Student: The target is the ribosomal silencing factor RsfS from Deferribacter: MENLKLIYNVLDDKKGEDIVIYDIKNVSSIADFMVICTCTSEVHLEAVANELLFVMKHEKDLLPIAVDGLGKSRWVCIDFGDVIIHLMTDDVRKFYDLESIWGDCDKVSV

The starting nanobody, numbered sequentially like the target, is: QVQLQESGGGLVQPGGSLRLSCAASGTSVRIGLFGWYRQAPGKERELVASIYLDIGTKYAESVEGRFTISRDNVKNTLYLQMNSLKPEDTAMYYCRDIVSGSWGQGTQVTVSS

The predicted pose of the binder on its target:
Amino acid sequence: MENLKLIYNVLDDKKGEDIVIYDIKNVSSIADFMVICTCTSEVHLEAVANELLFVMKHEKDLLPIAVDGLGKSRWVCIDFGDVIIHLMTDDVRKFYDLESIWGDCDKVSV
Amino acid sequence: QVQLQESGGGLVQPGGSLRLSCAASGTSVRIGLFGWYRQAPGKERELVASIYLDIGTKYAESVEGRFTISRDNVKNTLYLQMNSLKPEDTAMYYCRDIVSGSWGQGTQVTVSS
């Protein structure tokens, strides 16, 4: 819960849009929560990702298991173990429609 | 840097089976969205199957029930089991890390009598 609130606040402070948190415990044995956030550009994506990685390390001593897409991509995925974070441009988010896979999962308010 | 290496393609008779493999490095097949695509001569590259975590798989209608996407997180490898192959399945098959946008070099599947 504290980690989710910090993640949300970082994404919001960095001007991430349409931030949604899903509780996926009922459909996944790999992770507990999925965070999805829209960014306006590849540059914005990279800035948000780097800030999130920095803040989580310094405030929570939490390092990612894996980071995919960082750099020249319209999509970054950060695996913190129990929490998986997707940063996407709007076109990528709409096209792949990942939320349809877990759309019946509960949304989390922080 | 993401690198993807496909293998397992070849020549097979209609009704036969093949299993394609995609060895990944510089990324983990545990998370993100991974897929198999194919491109027949003169056609656009199309998504055949995709997999997300342990919660979702999707298939093109033309292959549903015949193809199965899976992964081995220990070997960091993505698979496509292709059963009941038809001549229309003839194509170059590509593995893709959809999050990073990275493609493999492809493996040819030819279904011919």

Tutor: Every structure here is computed, and each edit's effect is inferred from those predictions rather than measured.

Student: Does Leu53Met/Gly56Asp help or harm the nanobody's predicted binding?

Tutor: It helps, and this mutant becomes the incumbent, the best design so far. In CDR2, the flexible Met53 keeps leucine's contact with target Ile30 and trades Ile84 for Met34. Asp56 rests against target Ile101, which glycine only grazed. Either edit could supply the gain.

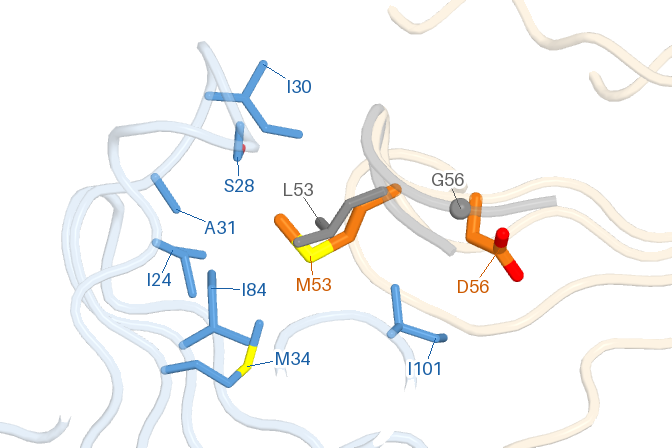
Leu53Met/Gly56Asp near target Ile30, Met34, Ile84 and Ile101, with old side chains gray, new ones orange and target residues blue. Each close-up shows one of several predicted models, with close polar atoms joined by dashes; the description keeps to bonds found in a majority of the models.

Student: After Thr27Arg/Ser28Thr/Asp56Asn/Arg96Lys, does the binder attach better?

Tutor: No, it is predicted to attach less well. In CDR1, Arg27 replaces threonine's hydrogen bond to target Asp68 with a salt bridge and also bonds to the Val67 backbone. Thr28 and Asn56 change little, and Lys96 loses a faint touch on target Tyr96. These contacts don't explain the decline.

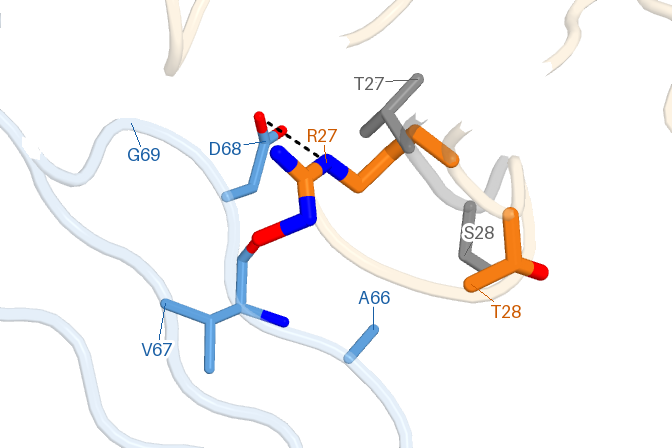
Thr27Arg and Ser28Thr beside target Ala66, Val67 and Asp68.

Student: Would ordering Asp56Ile/Ser100Tyr give me a better binder?

Tutor: No, a much worse one, by prediction. Ile56 loses target Ile101, while Tyr100 in CDR3 reaches target Lys72. The binder's Asp54 also loses its hydrogen bond to target Ser28, so the greasier side chains may unsettle CDR2.

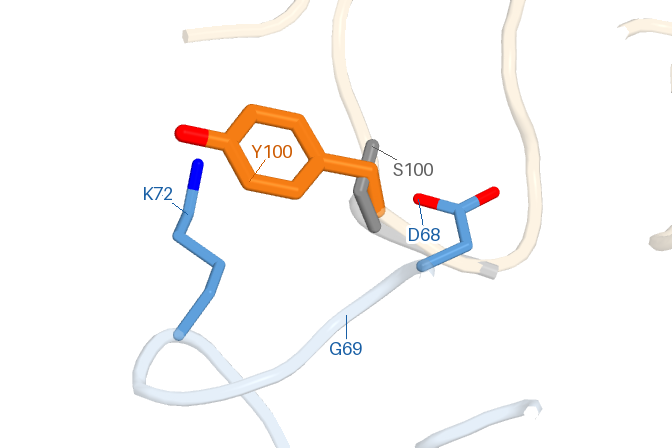
Ser100Tyr near target Asp68, Gly69 and Lys72.

Student: Would Thr27Asn/Asp54Gln hurt the binder's grip?

Tutor: Yes, it should weaken binding. Asp54 hydrogen-bonds to Ser28 and Ser29 in a target loop, including the Ser29 backbone. The longer, neutral glutamine makes none of those bonds, a likely cost. Asn27 also exchanges target Asp68 for the Val67 backbone.

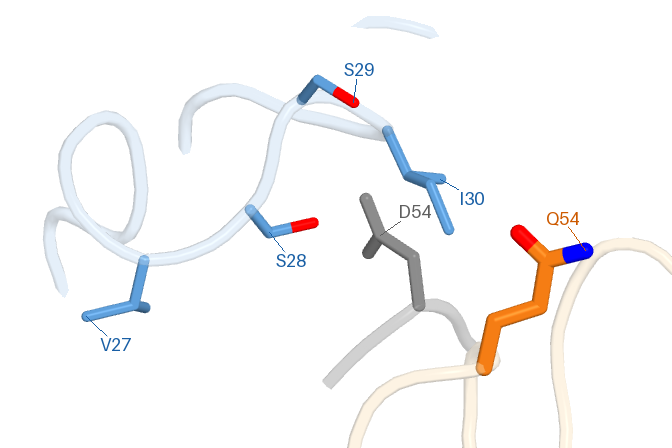
Asp54Gln beside target Ser28, Ser29 and Ile30.

Student: Does Ser28Glu/Ile55Val leave affinity unchanged?

Tutor: No, predicted affinity increases, making this the incumbent. Glu28 lies against target Ala66, which serine scarcely reached. Val55 gives up target Val27 but meets Trp102, retaining Ser28 and Ile101. A smaller branched side chain may sit better there, though neither edit is tested alone.

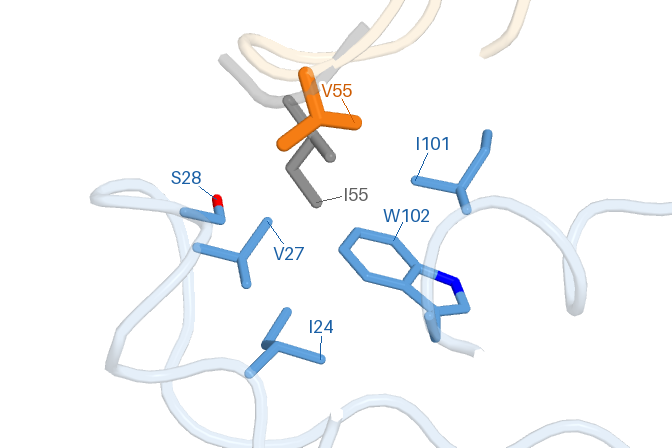
Ile55Val among target Val27, Ser28, Ile101 and Trp102.

Student: Does binding survive Glu28Ser/Leu33Arg/Met53Phe/Val55Ile intact?

Tutor: No, it weakens sharply in the model. Two edits undo the previous gain. Arg33 and Phe53 keep their predecessors' partners, but Arg33 brings charge against the target's aromatic Trp75 and Tyr96, and Phe53 adds rigid bulk. Neighboring Asp54 loses its bonds to target Ser29, perhaps through crowding.

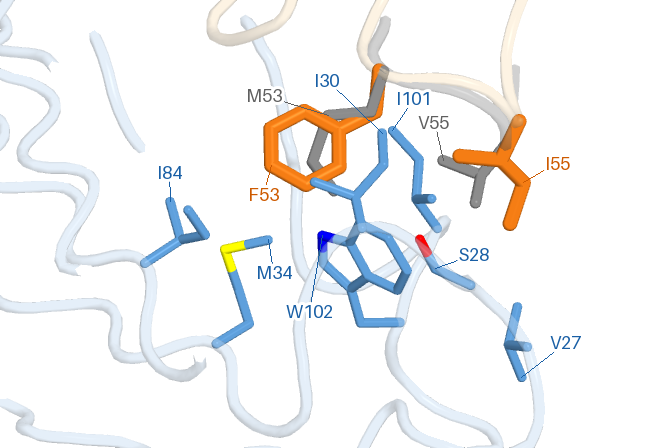
Met53Phe and Val55Ile near target Ile30, Met34, Ile84 and Trp102.

Student: Is Thr27Asn/Leu33Phe/Tyr52Ile/Arg96Gly helpful or harmful?

Tutor: Very harmful to predicted binding. Tyr52 hydrogen-bonds to target His86 and nestles against Leu98, Ile101 and Trp102. Isoleucine, with no ring or hydroxyl, keeps only the last two. Phe33 reaches His86 and Leu98 but leaves Tyr96, Asn27 drops the bond to target Asp68, and Gly96 makes no lasting contact. Losing tyrosine is a plausible cause among several.

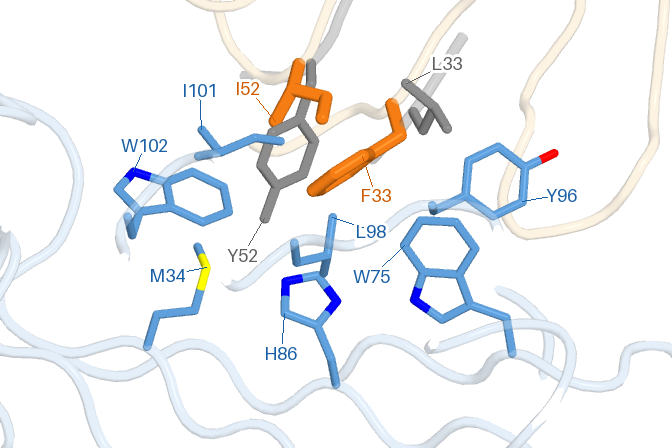
Tyr52Ile and Leu33Phe near target Trp75, His86, Leu98 and Trp102.

Student: Does the binder attach better with Leu33Pro/Met53Arg/Ile98Arg/Val99Pro?

Tutor: No, the prediction is far worse, with no reliable placement on the target. All four original residues make hydrophobic contacts, and Val99 also bonds through its backbone to target Ser73. Arginines bring charge to those sites, and prolines constrain the backbone and remove its amide hydrogen, so any could contribute.

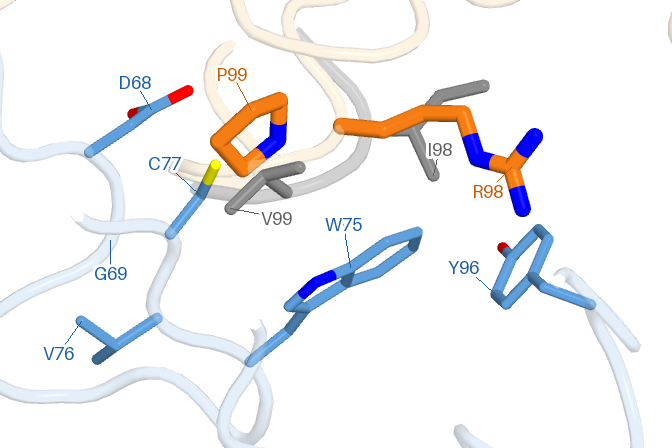
Val99Pro and Ile98Arg laid onto the earlier design's pose, near target Trp75, Val76 and Tyr96.

Student: Would ordering Thr27Asp/Asp54Phe/Val55Thr/Asp97Asn get me a better binder?

Tutor: No, a far worse one is expected, and its docking is too uncertain to read contacts from. Phenylalanine cannot reproduce Asp54's side-chain bonds to the target serines, and Asp27 would face the like-charged target Asp68. Thr55 makes a hydrophobic contact more polar. Asn97 removes a negative charge near Asp68, but any benefit is hidden.

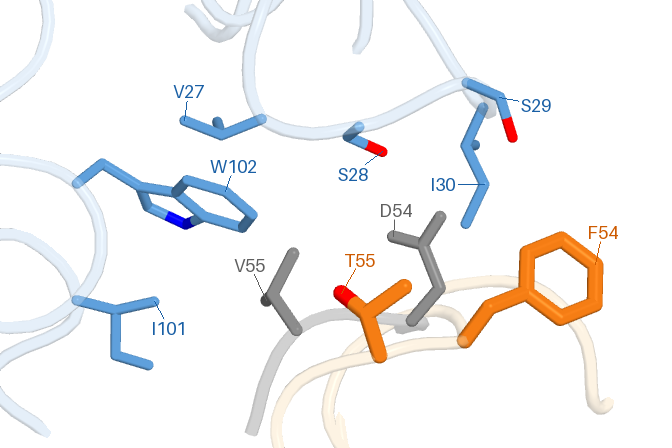
Asp54Phe and Val55Thr near target Ser28, Ser29 and Trp102.

Student: Would Ile31Phe/Phe34His/Ile98Val/Ser100Asp loosen the grip?

Tutor: No, the modelled grip improves, and this is the new incumbent. Phe31 spreads across the target's strands at Ala66, Asp68, Cys77 and Asp79, where isoleucine met only Asp79. His34 brushes target Asp68, Val98 keeps Tyr96, and Asp100 contacts Gly69 despite the like charge of Asp68 nearby. The binder's Tyr52 adds a hydrogen bond to target Trp102. This mutant alone cannot apportion the credit.

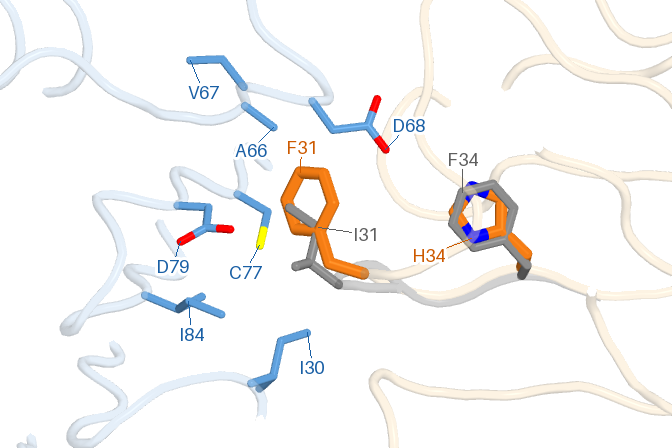
Ile31Phe and Phe34His near target Ala66, Asp68, Cys77 and Asp79.

Student: Does Met53Lys/Asp97Glu preserve affinity?

Tutor: No, predicted affinity drops steeply, and no dependable complex emerges. Met53 sits against target Ile30 and Ile84, where lysine's charge would probably be poorly accommodated. Glu97 keeps a negative charge on a longer arm, which could worsen repulsion from target Asp68.

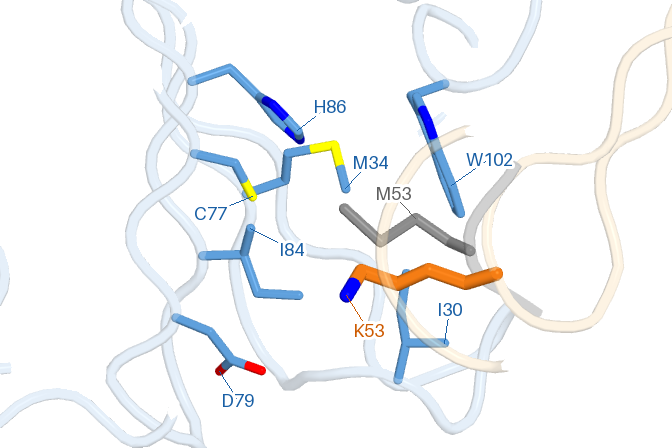
Met53Lys among target Ile30, Met34 and Ile84.

Student: Does binding survive Thr27Asn/Phe31Glu/Tyr52Val/Asp56Glu?

Tutor: No, it is predicted to weaken greatly, and the binder's position becomes uncertain. Both aromatic contacts go at once: Glu31 would bring negative charge toward target Asp68 and Asp79, and Val52 cannot make tyrosine's bonds to His86 and Trp102. The effects of Asn27 and Glu56 cannot be separated out.

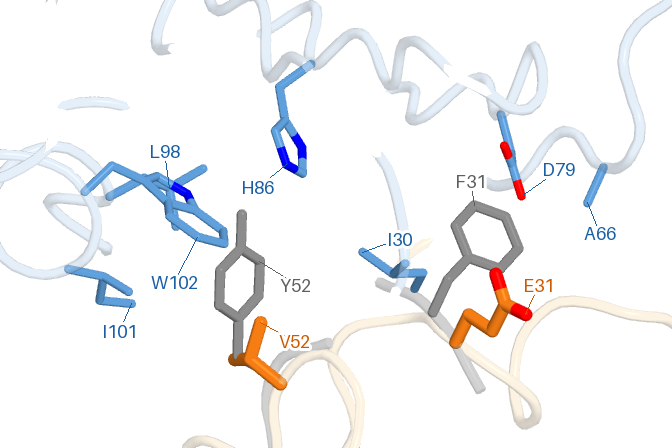
Phe31Glu and Tyr52Val laid onto the earlier design's pose, near target Asp79, His86 and Trp102.

Student: Tell me plainly whether Tyr52Leu/Asp54Glu/Val55Phe/Asp100Glu helps or harms.

Tutor: It harms predicted binding badly. Glu54 keeps the bonds to the target serines, Phe55 reaches target Ile24 and Met34, and Glu100 stays on Gly69. But Leu52 loses both hydrogen bonds and only skims target Leu98, Ile101 and Trp102, while Met53 comes off Ile30 and Ile84. Every mutant lacking Tyr52 fares far worse, suggesting it is an anchor, although each has other edits.

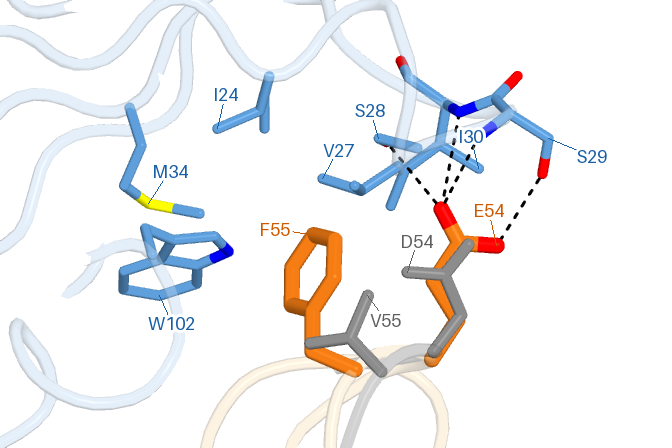
Val55Phe and Asp54Glu near target Ile24, Ser28, Ser29 and Met34.

Student: After Phe31Met/Asp100Asn, is attachment any better?

Tutor: No, computed attachment is much poorer. Met31 keeps target Ala66, Cys77 and Asp79 but misses Asp68. Asn100 removes a like-charge pairing with Asp68 and only grazes Gly69. Such modest changes don't account for so large a drop.

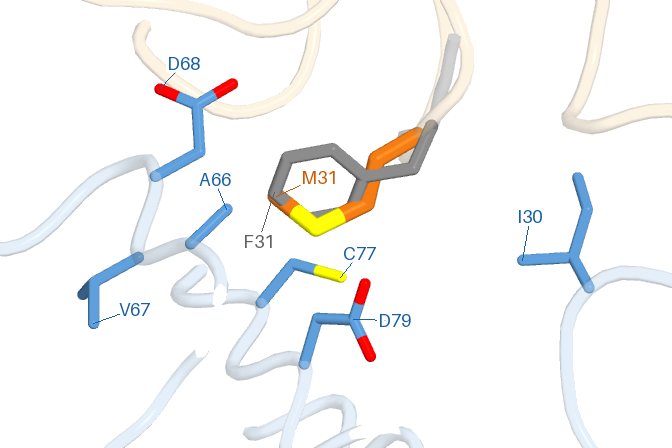
Phe31Met near target Ala66, Asp68, Cys77 and Asp79.

Student: Would I get a better binder by ordering Phe31Ile/Asp100Ser?

Tutor: No, a roughly equivalent one is predicted, so the incumbent stays. Ile31 retains only target Asp79, and Ser100 barely reaches the target, while binder Met53 and Val55 regain some packing. Reverting these two edits costs essentially nothing, so Phe31's broad contact is dispensable. The earlier gain may owe more to His34, Val98 or both.

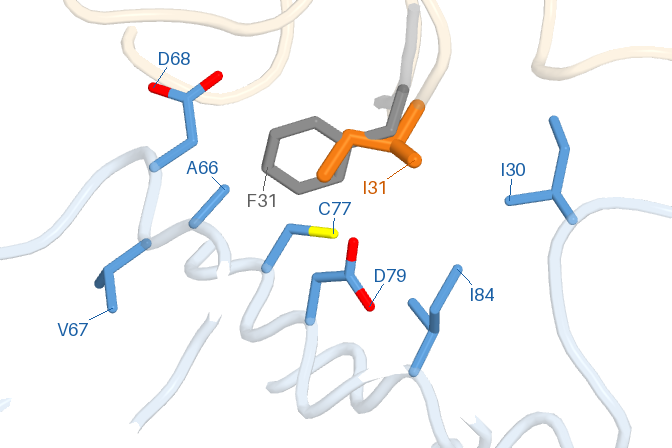
Phe31Ile near target Ala66, Cys77 and Asp79.

Student: Would Arg30Tyr/Phe31Leu/Asp56Ile/Asp100Ile hurt the grip?

Tutor: Yes, it is expected to weaken binding severely. Tyr30 replaces the salt bridge to target Asp79 with a hydrogen bond and packing. Leu31 still covers the strands and Ile100 keeps target Gly69, but Ile56 again loses Ile101. The binder's Tyr52 and Asp54 each lose a hydrogen bond too. Extra hydrophobic surface seems a poor exchange for these polar contacts.

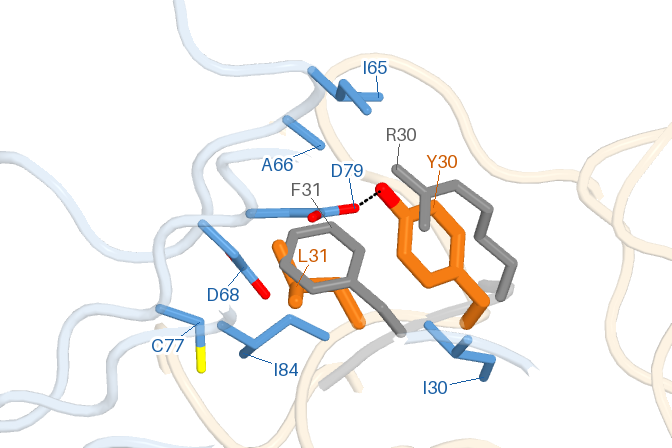
Phe31Leu and Arg30Tyr near target Ile30, Ala66, Asp79 and Ile84.

Student: Is affinity intact with Arg96Asn/Val99Ile?

Tutor: No, modelled affinity drops. Ile99 keeps target Asp68 and Trp75 but loses Val76 and the backbone bond to Ser73, perhaps because its extra carbon shifts CDR3. Binder Asn96 loses arginine's light touch on target Tyr96, and Thr27 loses its bond to Asp68.

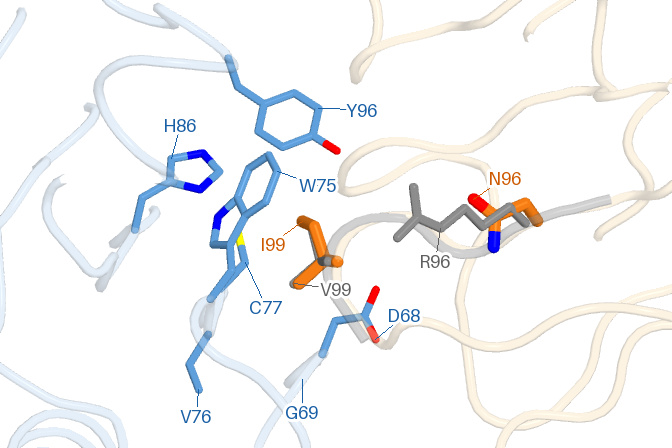
Val99Ile and Arg96Asn near target Trp75, Val76 and Tyr96.

Student: Does binding come through His34Asn/Val99Leu intact?

Tutor: No, it weakens in the prediction. Leu99 keeps the bond to target Ser73 but trades Val76 for Cys77, and Asn34 no longer brushes Asp68. Both larger residues at binder position 99 lose Val76 and coincide with a broken Thr27 hydrogen bond, hinting that valine is the size that fits.

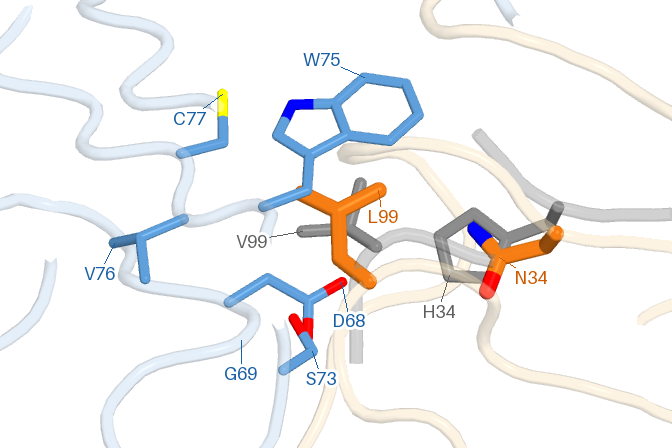
Val99Leu and His34Asn near target Asp68, Ser73, Val76 and Cys77.

Student: Which design comes out best overall?

Tutor: The incumbent, carrying Ser28Glu/Ile31Phe/Phe34His/Leu53Met/Ile55Val/Gly56Asp/Ile98Val/Ser100Asp. It is predicted to bind far better than the starting nanobody, with a confidently modelled interface.

Its sequence is: QVQLQESGGGLVQPGGSLRLSCAASGTEVRFGLHGWYRQAPGKERELVASIYMDVDTKYAESVEGRFTISRDNVKNTLYLQMNSLKPEDTAMYYCRDVVDGSWGQGTQVTVSS

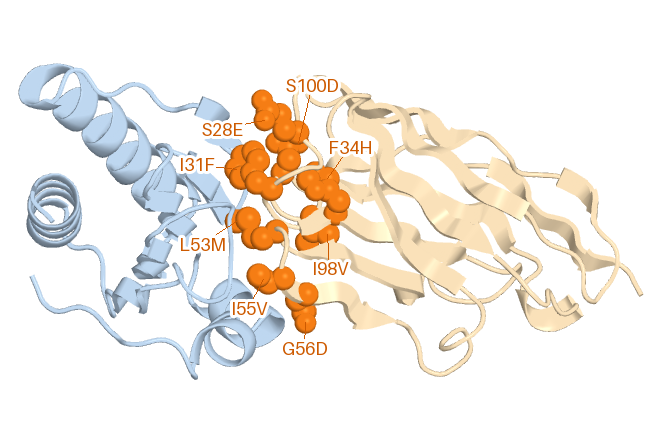
The whole final complex, with the target pale blue, the binder pale orange and side chains that differ from the start as orange spheres.

Student: What does this target want from a binder?

Tutor: The predictions favor a CDR2 that pairs hydrophobic packing with well-placed hydrogen bonds. That means Tyr52 against target His86, Leu98, Ile101 and Trp102, a flexible, uncharged Met53 on Ile30 and Ile84, and a short Asp54 bonding to Ser28 and Ser29. Compact Val55 and Asp56 complete the contact with Trp102 and Ile101.

Across the target's strands, they favor binder Thr27 bonding to Asp68, Arg30 pairing with Asp79, and phenylalanine or isoleucine at 31. Leu33, Val98 and Val99 supply modest-sized hydrophobic side chains around target Trp75 and Tyr96, and His34 is worth keeping.

They disfavor replacing Tyr52, putting charge or proline into the hydrophobic contacts, enlarging Val99 and placing isoleucine at 56. Since every mutant combines edits, these preferences are inferences, and adding contacts does not by itself improve predicted binding.